The binder, an antibody Fv, covers a loop and neighbouring helical surface on an HNH domain-containing protein from a marine sediment metagenome. All structures and binding effects described here are computed, not measured.

Target sequence: MKIKIDPLDKLVAKYIKLRDKWCQRCSGTSGLQTAHFHSRRKRSVRYDEDNLCLLCFGCHSYLDGNPLEKVEFFKQRLGDRFDFLVARANRPAKPDKSAIALYLKERIKEME

Starting design: VH: DVQLQESGPGLVKPSQSLSLTCTVTGYSITDILYANWIRQFPGNKLEWMGYIYYNGNTVYNPSLKSRISITRDTSKNQFFLQLNSVTTEDTATYYCAILSGGEFYWGQGTLVTVSA VL: DIVLTQSPTIMSVSPGEKVTLTCSASSSVDSSGFYWYQQKPGSSPKVWIYSASNLASGVPARFSGSGSGTSYSLTISSMEAEDAASYFCLQRTVSSWTFGGGTKLELK

The two are predicted to dock like this:
Amino acid sequence: MKIKIDPLDKLVAKYIKLRDKWCQRCSGTSGLQTAHFHSRRKRSVRYDEDNLCLLCFGCHSYLDGNPLEKVEFFKQRLGDRFDFLVARANRPAKPDKSAIALYLKERIKEME
Amino acid sequence: DVQLQESGPGLVKPSQSLSLTCTVTGYSITDILYANWIRQFPGNKLEWMGYIYYNGNTVYNPSLKSRISITRDTSKNQFFLQLNSVTTEDTATYYCAILSGGEFYWGQGTLVTVSA
Amino acid sequence: DIVLTQSPTIMSVSPGEKVTLTCSASSSVDSSGFYWYQQKPGSSPKVWIYSASNLASGVPARFSGSGSGTSYSLTISSMEAEDAASYFCLQRTVSSWTFGGGTKLELK
């Protein structure tokens, strides 16, 4: 099944780029991508700011190819919030896209 | 211009605690992705001691984890090392170092001697 | 933990000669987390090469880095007097950073 990138995916990616500034693993500034811990198929966390961070292409590809290190990276990054993210991902819930969009637009405006 | 400066006592007695401060100028500590302490022993061996991450979480070298604490004070633009229960084997030059925005900055280092 | 081994401990090289420094890892290392540092006596270490192959700012073009997995190299195409220094490799993961023992590069 193919997951299409929607306008809310683009909005959260813009927020994450502003929040994180550079690669959260190596601090590099080139080739930056929005990386997901849980895939977009996990709808309850698809737009969740704890589920995403900014990574360069090299770090993103490396962590996707090394699942245990990816878990360790997100555990270190999120601390206590890691287990809460996993719990949210395991509870089927439809995201309130309108509320999320308003939240993200306001957060972006504060950072711009 | 970014500068890091280590400060603290150069002489510490065995079984006491070693405390160092890294003062950062020209760069906001709240923008630092990794703020590290690294030491260099006599004979030039380098050992990473640990870092404090952007969000305040710490990661320590497992060999030191029972004795080490890294903290920061964002209002003073400083981060700190505490190493407890030192022995003469902890004699080294101690560096603070930051990695952020694709750039690496090191302090000049401060020699700490552990001696009775 | 990963052990980084640099041999020889001291290498003497004549001006103009090609230099290759090696760093061997006990298990596979992510090249994006692999670094080379230069250190001169009385100074702090400086990042020389990052992500295995990228020169840090201000590093002369005669330097290059290569490698992957368990084997990494730093090359100087033509040795100059200012290149005499100690060179350390570093690998990093989320949970630990490990330095090699260093190679002191001397001008013959």

Numbering is sequential along each chain and follows no antibody scheme. The target's loop runs from Lys21 to Thr29, and its helical surface includes Tyr62, Glu69, Glu72, Phe73, Gln76 and Arg77. The starting design is the first lead.

## Trial 1: heavy Tyr34Trp

Heavy Tyr34, in CDR-H1, lies against target Arg25 and hydrogen-bonds to its backbone. Tryptophan is predicted to bind far worse. No reliable pose emerges; the larger ring, lacking a hydroxyl, probably cannot reproduce the bond.

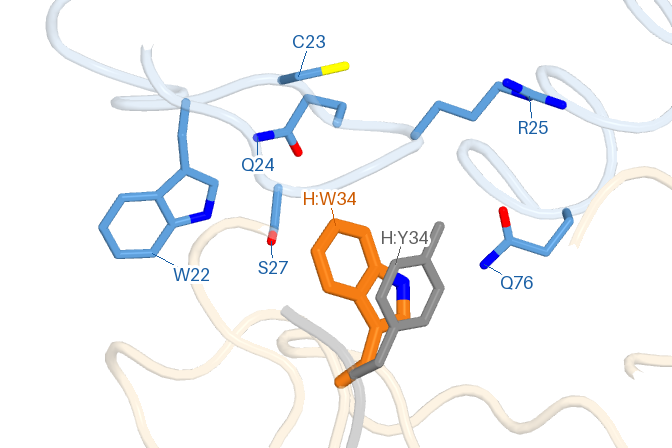
Heavy Tyr34Trp laid onto the earlier pose near target Gln24 and Arg25, with the old side chain gray, the new one orange and target residues blue. These views use one predicted model apiece and draw its polar contacts as dashes; the discussion ignores those that don't recur across predictions.

## Trial 2: heavy Gly102Ser

Heavy Gly102, in CDR-H3, hydrogen-bonds through its backbone to target Ser27. The calculation strongly disfavors serine and leaves the binding mode uncertain. Such a close backbone approach may leave no room for a side chain.

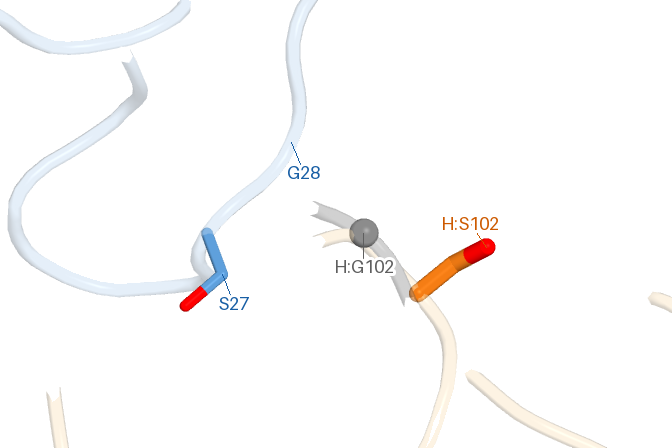
Heavy Gly102Ser beside target Ser27 and Gly28.

## Trial 3: heavy Leu33Arg

In CDR-H1, heavy Leu33 rests on target Gln24 and Ser27. With arginine, the modelled interface deteriorates sharply. The pose is unresolved, but a long, charged side chain plausibly fits badly where leucine sits against the loop.

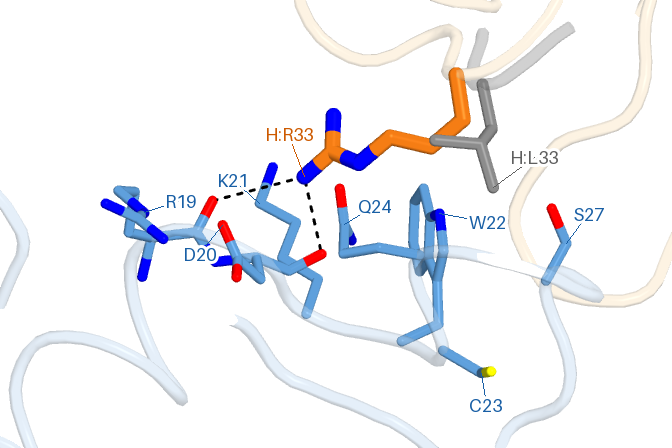
Heavy Leu33Arg near target Trp22, Gln24 and Ser27.

## Trial 4: heavy Asp31Phe, Tyr53Leu and Asn57Tyr

Heavy Asp31 forms a salt bridge with target Lys21. In CDR-H2, heavy Tyr53 lies over target Gln76 and Arg77 and hydrogen-bonds to Arg77 and the Gln24 backbone, while heavy Asn57 bonds to the Gln76 backbone. The combination is a predicted loss, with no dependable pose. Each mutation removes or alters a polar group, so none can be singled out.

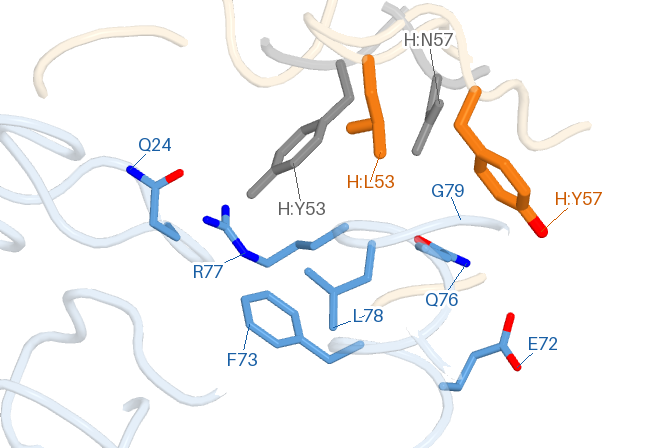
Heavy Tyr53Leu and Asn57Tyr near target Gln24, Gln76 and Arg77.

## Trial 5: heavy Tyr34His

Histidine replaces the heavy-chain tyrosine that contacts the side chain and backbone of target Arg25. This is expected to reduce affinity greatly, and the model settles on no clear pose. Since both a smaller and a larger ring fare poorly, tyrosine's particular reach and hydroxyl seem to matter.

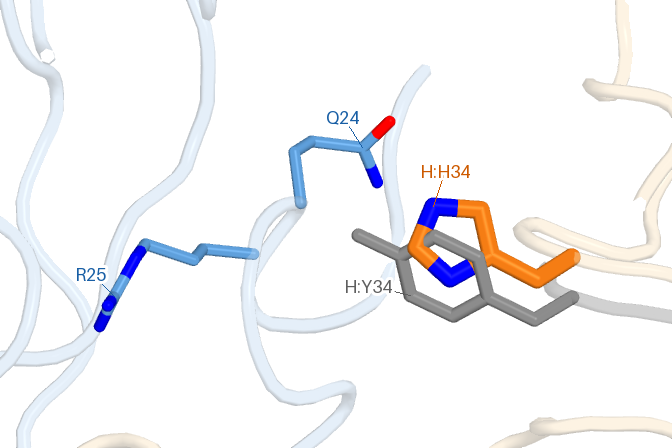
Heavy Tyr34His beside target Gln24 and Arg25.

## Trial 6: heavy Gly102Ala

Alanine adds just a methyl group to heavy Gly102, the backbone partner of target Ser27. A large predicted loss follows, with the pose in doubt. As with serine, the cause may be crowding or a backbone conformation that suits only glycine.

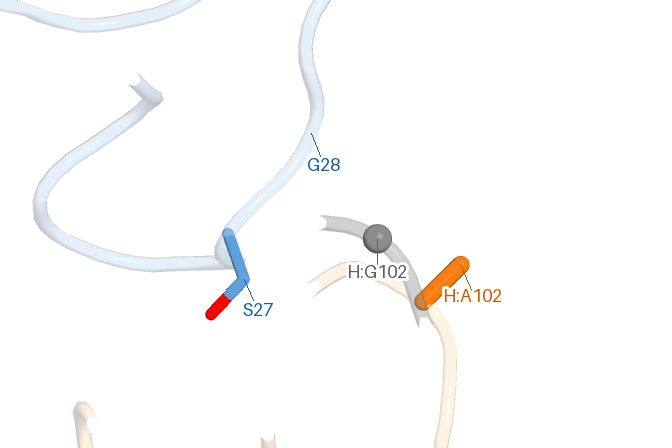
Heavy Gly102Ala beside target Ser27 and Gly28.

## Trial 7: heavy Gly101Pro

Heavy Gly101 only grazes target Trp22, Ser27 and Thr29. Proline is heavily disfavored by the calculation. No trustworthy pose shows why, though its rigid ring could distort CDR-H3 and displace neighbouring heavy Gly102.

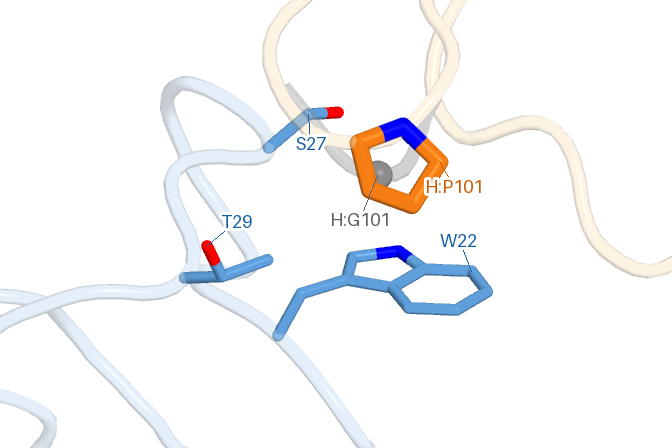
Heavy Gly101Pro near target Trp22, Ser27 and Thr29.

## Trial 8: heavy Asp31Phe

This mutation, now made alone, replaces the acidic partner of target Lys21. The variant is predicted to bind much worse and has no convincing pose. Phenylalanine cannot form the salt bridge, a likely cause. Why the loss exceeds that of trial 4 is unexplained.

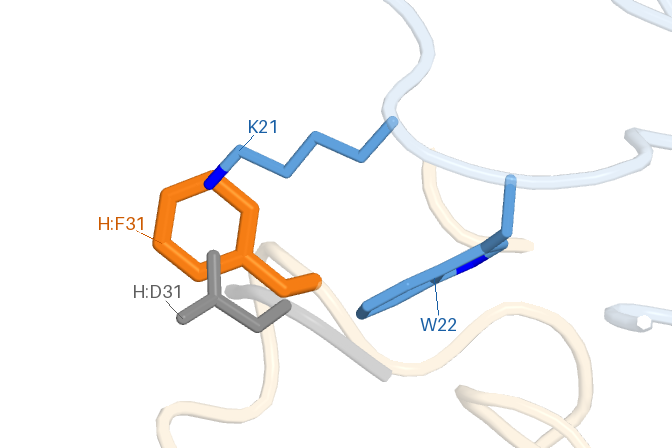
Heavy Asp31Phe beside target Lys21 and Trp22.

## Trial 9: heavy Gly102Pro

Proline takes the place of the heavy-chain glycine bonded to target Ser27. The modelled interface deteriorates severely, and the binder's placement becomes uncertain. Proline adds bulk, restricts the backbone and removes its amide hydrogen, any of which could disrupt the pairing.

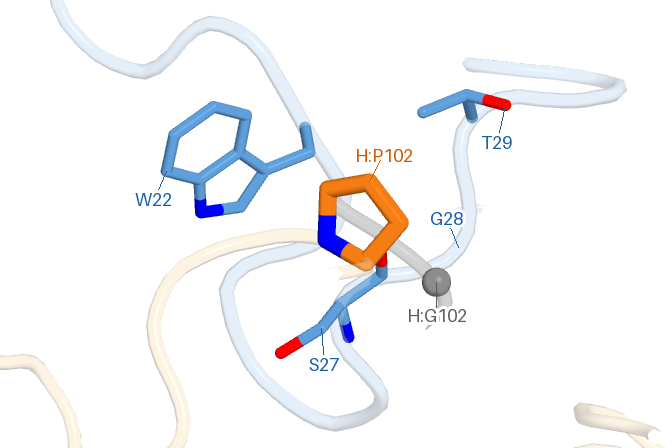
Heavy Gly102Pro near target Ser27, Gly28 and Thr29.

## Trial 10: heavy Asn57Arg

Heavy Asn57 hydrogen-bonds to the backbone of target Gln76. With arginine, predicted binding is essentially unchanged, and the current lead stays. Arginine keeps the bond and reaches target Gly79, while heavy Tyr27 settles against target Trp22. The site apparently accepts another hydrogen-bond donor, but the extra contacts bring no evident benefit.

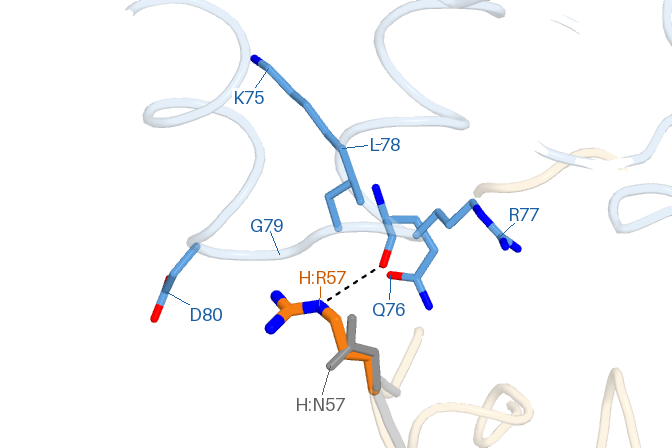
Heavy Asn57Arg near target Gln76 and Gly79.

## Trial 11: light Gly33Val

Light Gly33, in CDR-L1, makes no lasting contact with the target. Valine brings a large predicted gain, and this variant becomes the current lead. The new side chain packs against target Arg25 and Cys26, while light Arg92 loses its contact with Cys26. A compact hydrophobic group probably fills space that glycine leaves empty beside the loop.

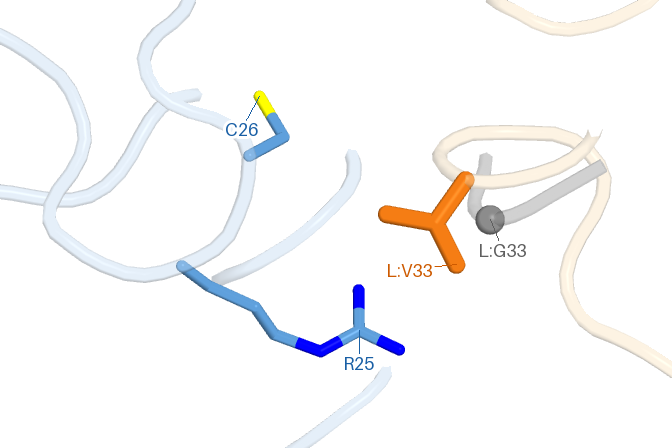
Light Gly33Val beside target Arg25 and Cys26.

## Trial 12: heavy Asn55Ser

Heavy Asn55, in CDR-H2, hydrogen-bonds to the backbone of target Arg77. The calculation favors serine, which is carried forward. The bond survives, and light Val94 gains a backbone hydrogen bond to target Glu69. The shorter side chain may let the Fv settle differently against the helix, although that link is indirect.

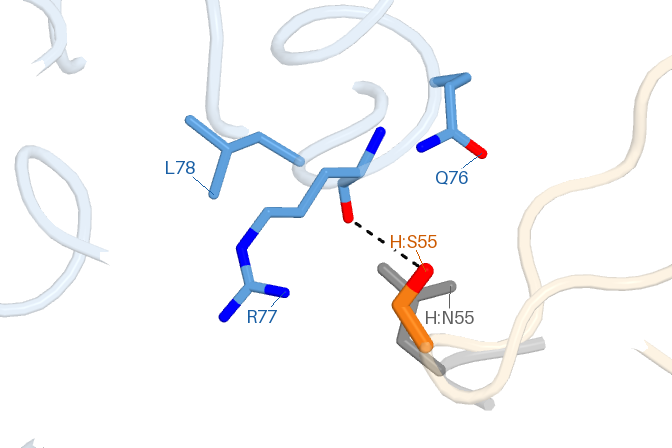
Heavy Asn55Ser near target Gln76, Arg77 and Leu78.

## Trial 13: heavy Leu99Ile and Gly101Arg, light Ser31Thr

In the current lead, heavy Leu99 rests on target Ser27, heavy Gly101 bonds to Ser27 through its backbone, and light Ser31 has no stable target contact. Together the mutations are expected to enhance affinity, and all three are kept.

Heavy Arg101 now lies against target Trp22 in place of the Ser27 bond. Heavy Ile99 only brushes target Cys26 and Ser27, and light Thr31 still makes no persistent contact. Arginine pairs well with aromatic rings, which could explain the gain, but no variant isolates its contribution.

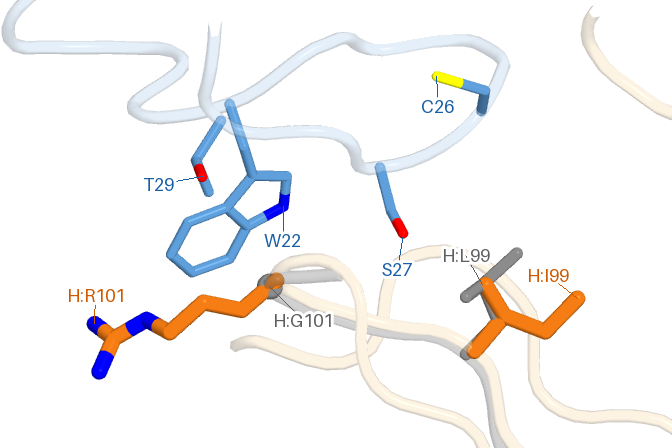
Heavy Gly101Arg and Leu99Ile near target Trp22, Cys26 and Ser27.

## Trial 14: heavy Asp31Phe

Heavy Asp31 still pairs with target Lys21 in the current lead. Phenylalanine again produces a large predicted loss and an unreliable pose. The mutations adopted since trial 8 apparently do not compensate for removing this charge pair.

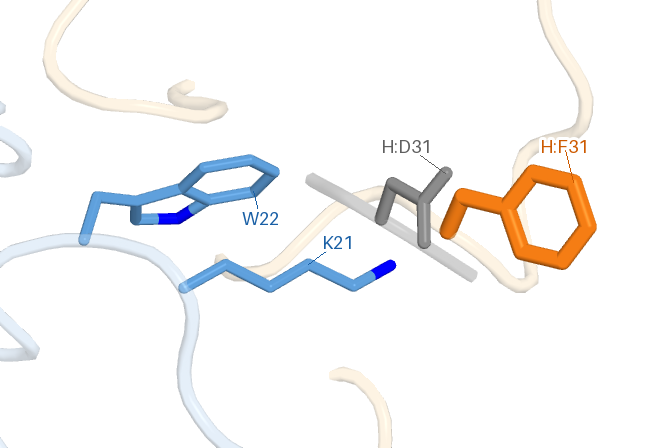
Heavy Asp31Phe laid onto the earlier pose beside target Lys21 and Trp22.

## Trial 15: heavy Tyr53Val and Arg101Gly, light Asp30Phe

Heavy Tyr53 links target Gln24 with Gln76 and Arg77, and heavy Arg101 covers target Trp22. Light Asp30 forms a salt bridge with target Arg25 and touches Tyr62. The set is predicted to bind far worse, without a credible pose. It removes side chains serving both the loop and the helices, and their shares of the loss cannot be separated.

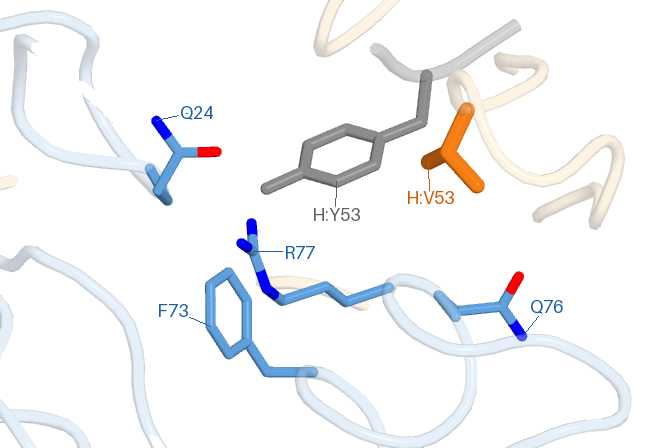
Heavy Tyr53Val near target Gln24, Gln76 and Arg77.

## Trial 16: heavy Asp31Asn, Leu33Thr and Ile99Leu

Heavy Asp31 pairs with target Lys21, heavy Leu33 packs against target Gln24 and Ser27, and heavy Ile99 skims target Cys26 and Ser27. After these mutations, the modelled interface deteriorates greatly.

Heavy Asn31 touches target Trp22, heavy Thr33 hydrogen-bonds to Trp22 and Ser27, and heavy Leu99 rests on Ser27. Heavy Arg101 gains a backbone bond to Ser27, but the Lys21 salt bridge disappears, as does a bond from heavy Tyr51 to target Gln76. New hydrogen bonds seem a poor exchange for the lost charge pair and leucine packing, though no single mutation can be blamed.

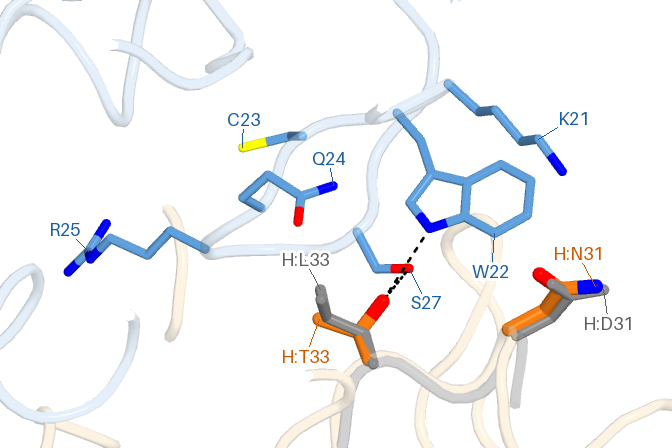
Heavy Leu33Thr and Asp31Asn near target Lys21, Trp22, Gln24 and Ser27.

## Trial 17: heavy Tyr27Asn

Heavy Tyr27, in CDR-H1, makes only glancing contact with target Trp22. Asparagine is expected to reduce affinity. It has no consistent target contact, but so faint an interaction hardly explains the result; the ring may also support the shape of CDR-H1.

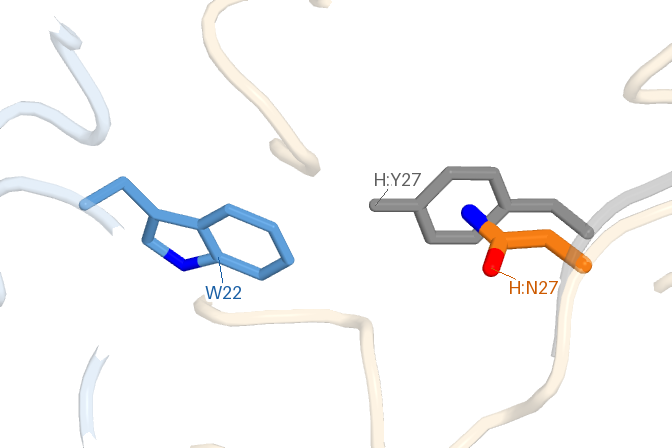
Heavy Tyr27Asn near target Trp22.

## Trial 18: heavy Tyr53Trp, Asn57Leu and Gly102Ile

Heavy Tyr53 contacts target Gln24, Gln76 and Arg77, heavy Asn57 bonds to the backbones of Gln76 and Arg77, and heavy Gly102 pairs with target Ser27. The calculation strongly disfavors the combination and finds no secure pose. Given the earlier mutations at heavy 102, isoleucine alone might suffice, but the other two also remove hydrogen-bonding groups.

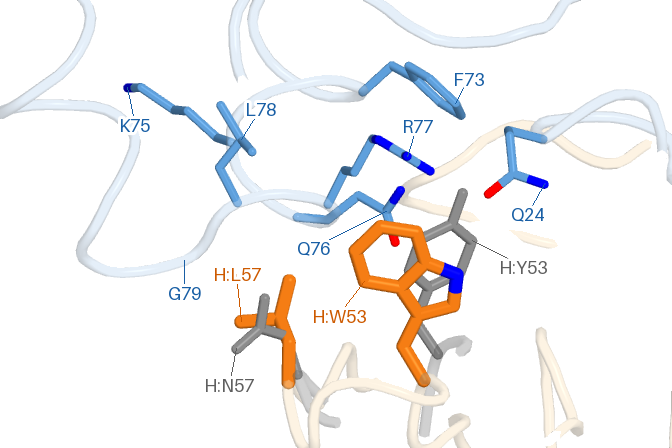
Heavy Tyr53Trp and Asn57Leu laid onto the earlier pose near target Gln24, Gln76 and Arg77.

## The resulting design

The best design comes from trial 13 and carries heavy Asn55Ser, Leu99Ile and Gly101Arg with light Ser31Thr and Gly33Val. It is predicted to bind far better than the start, with a confidently modelled interface.

Final design: VH: DVQLQESGPGLVKPSQSLSLTCTVTGYSITDILYANWIRQFPGNKLEWMGYIYYSGNTVYNPSLKSRISITRDTSKNQFFLQLNSVTTEDTATYYCAIISRGEFYWGQGTLVTVSA VL: DIVLTQSPTIMSVSPGEKVTLTCSASSSVDTSVFYWYQQKPGSSPKVWIYSASNLASGVPARFSGSGSGTSYSLTISSMEAEDAASYFCLQRTVSSWTFGGGTKLELK

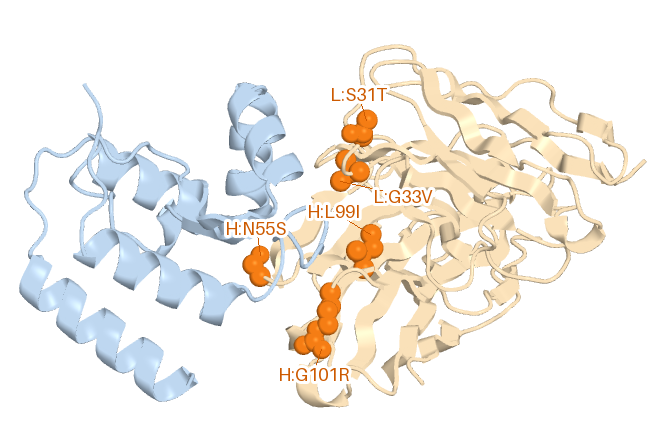
The final complex, with the target pale blue, the binder pale orange and side chains that differ from the start as orange spheres.

## What this target wants from a binder

Along the target's loop, the predictions favor an acid at heavy 31 for Lys21, leucine at heavy 33 against Gln24 and Ser27, tyrosine at heavy 34 for Arg25, and glycine at heavy 102 for Ser27. A compact hydrophobic side chain at light 33, against Arg25 and Cys26, gives the largest predicted gain. Near target Trp22, tyrosine at heavy 27 is preferred to asparagine. Support for heavy Arg101 and light Asp30 comes only from contacts and combined mutations.

On the helical side, the favored design offers hydrogen-bond donors to the target's Gln76 and Arg77 backbones: serine at heavy 55 and asparagine at heavy 57, where arginine was also tolerated. Heavy Tyr53 bridges loop and helix, and light Val94 covers target Glu72, Phe73 and Gln76, though neither was tested alone.

The predictions argue against adding a side chain at heavy 102, proline at heavy 101, arginine at heavy 33, tryptophan or histidine at heavy 34, and removing the charge at heavy 31. They favor filling unused space beside the target's loop while preserving its salt bridges and backbone hydrogen bonds.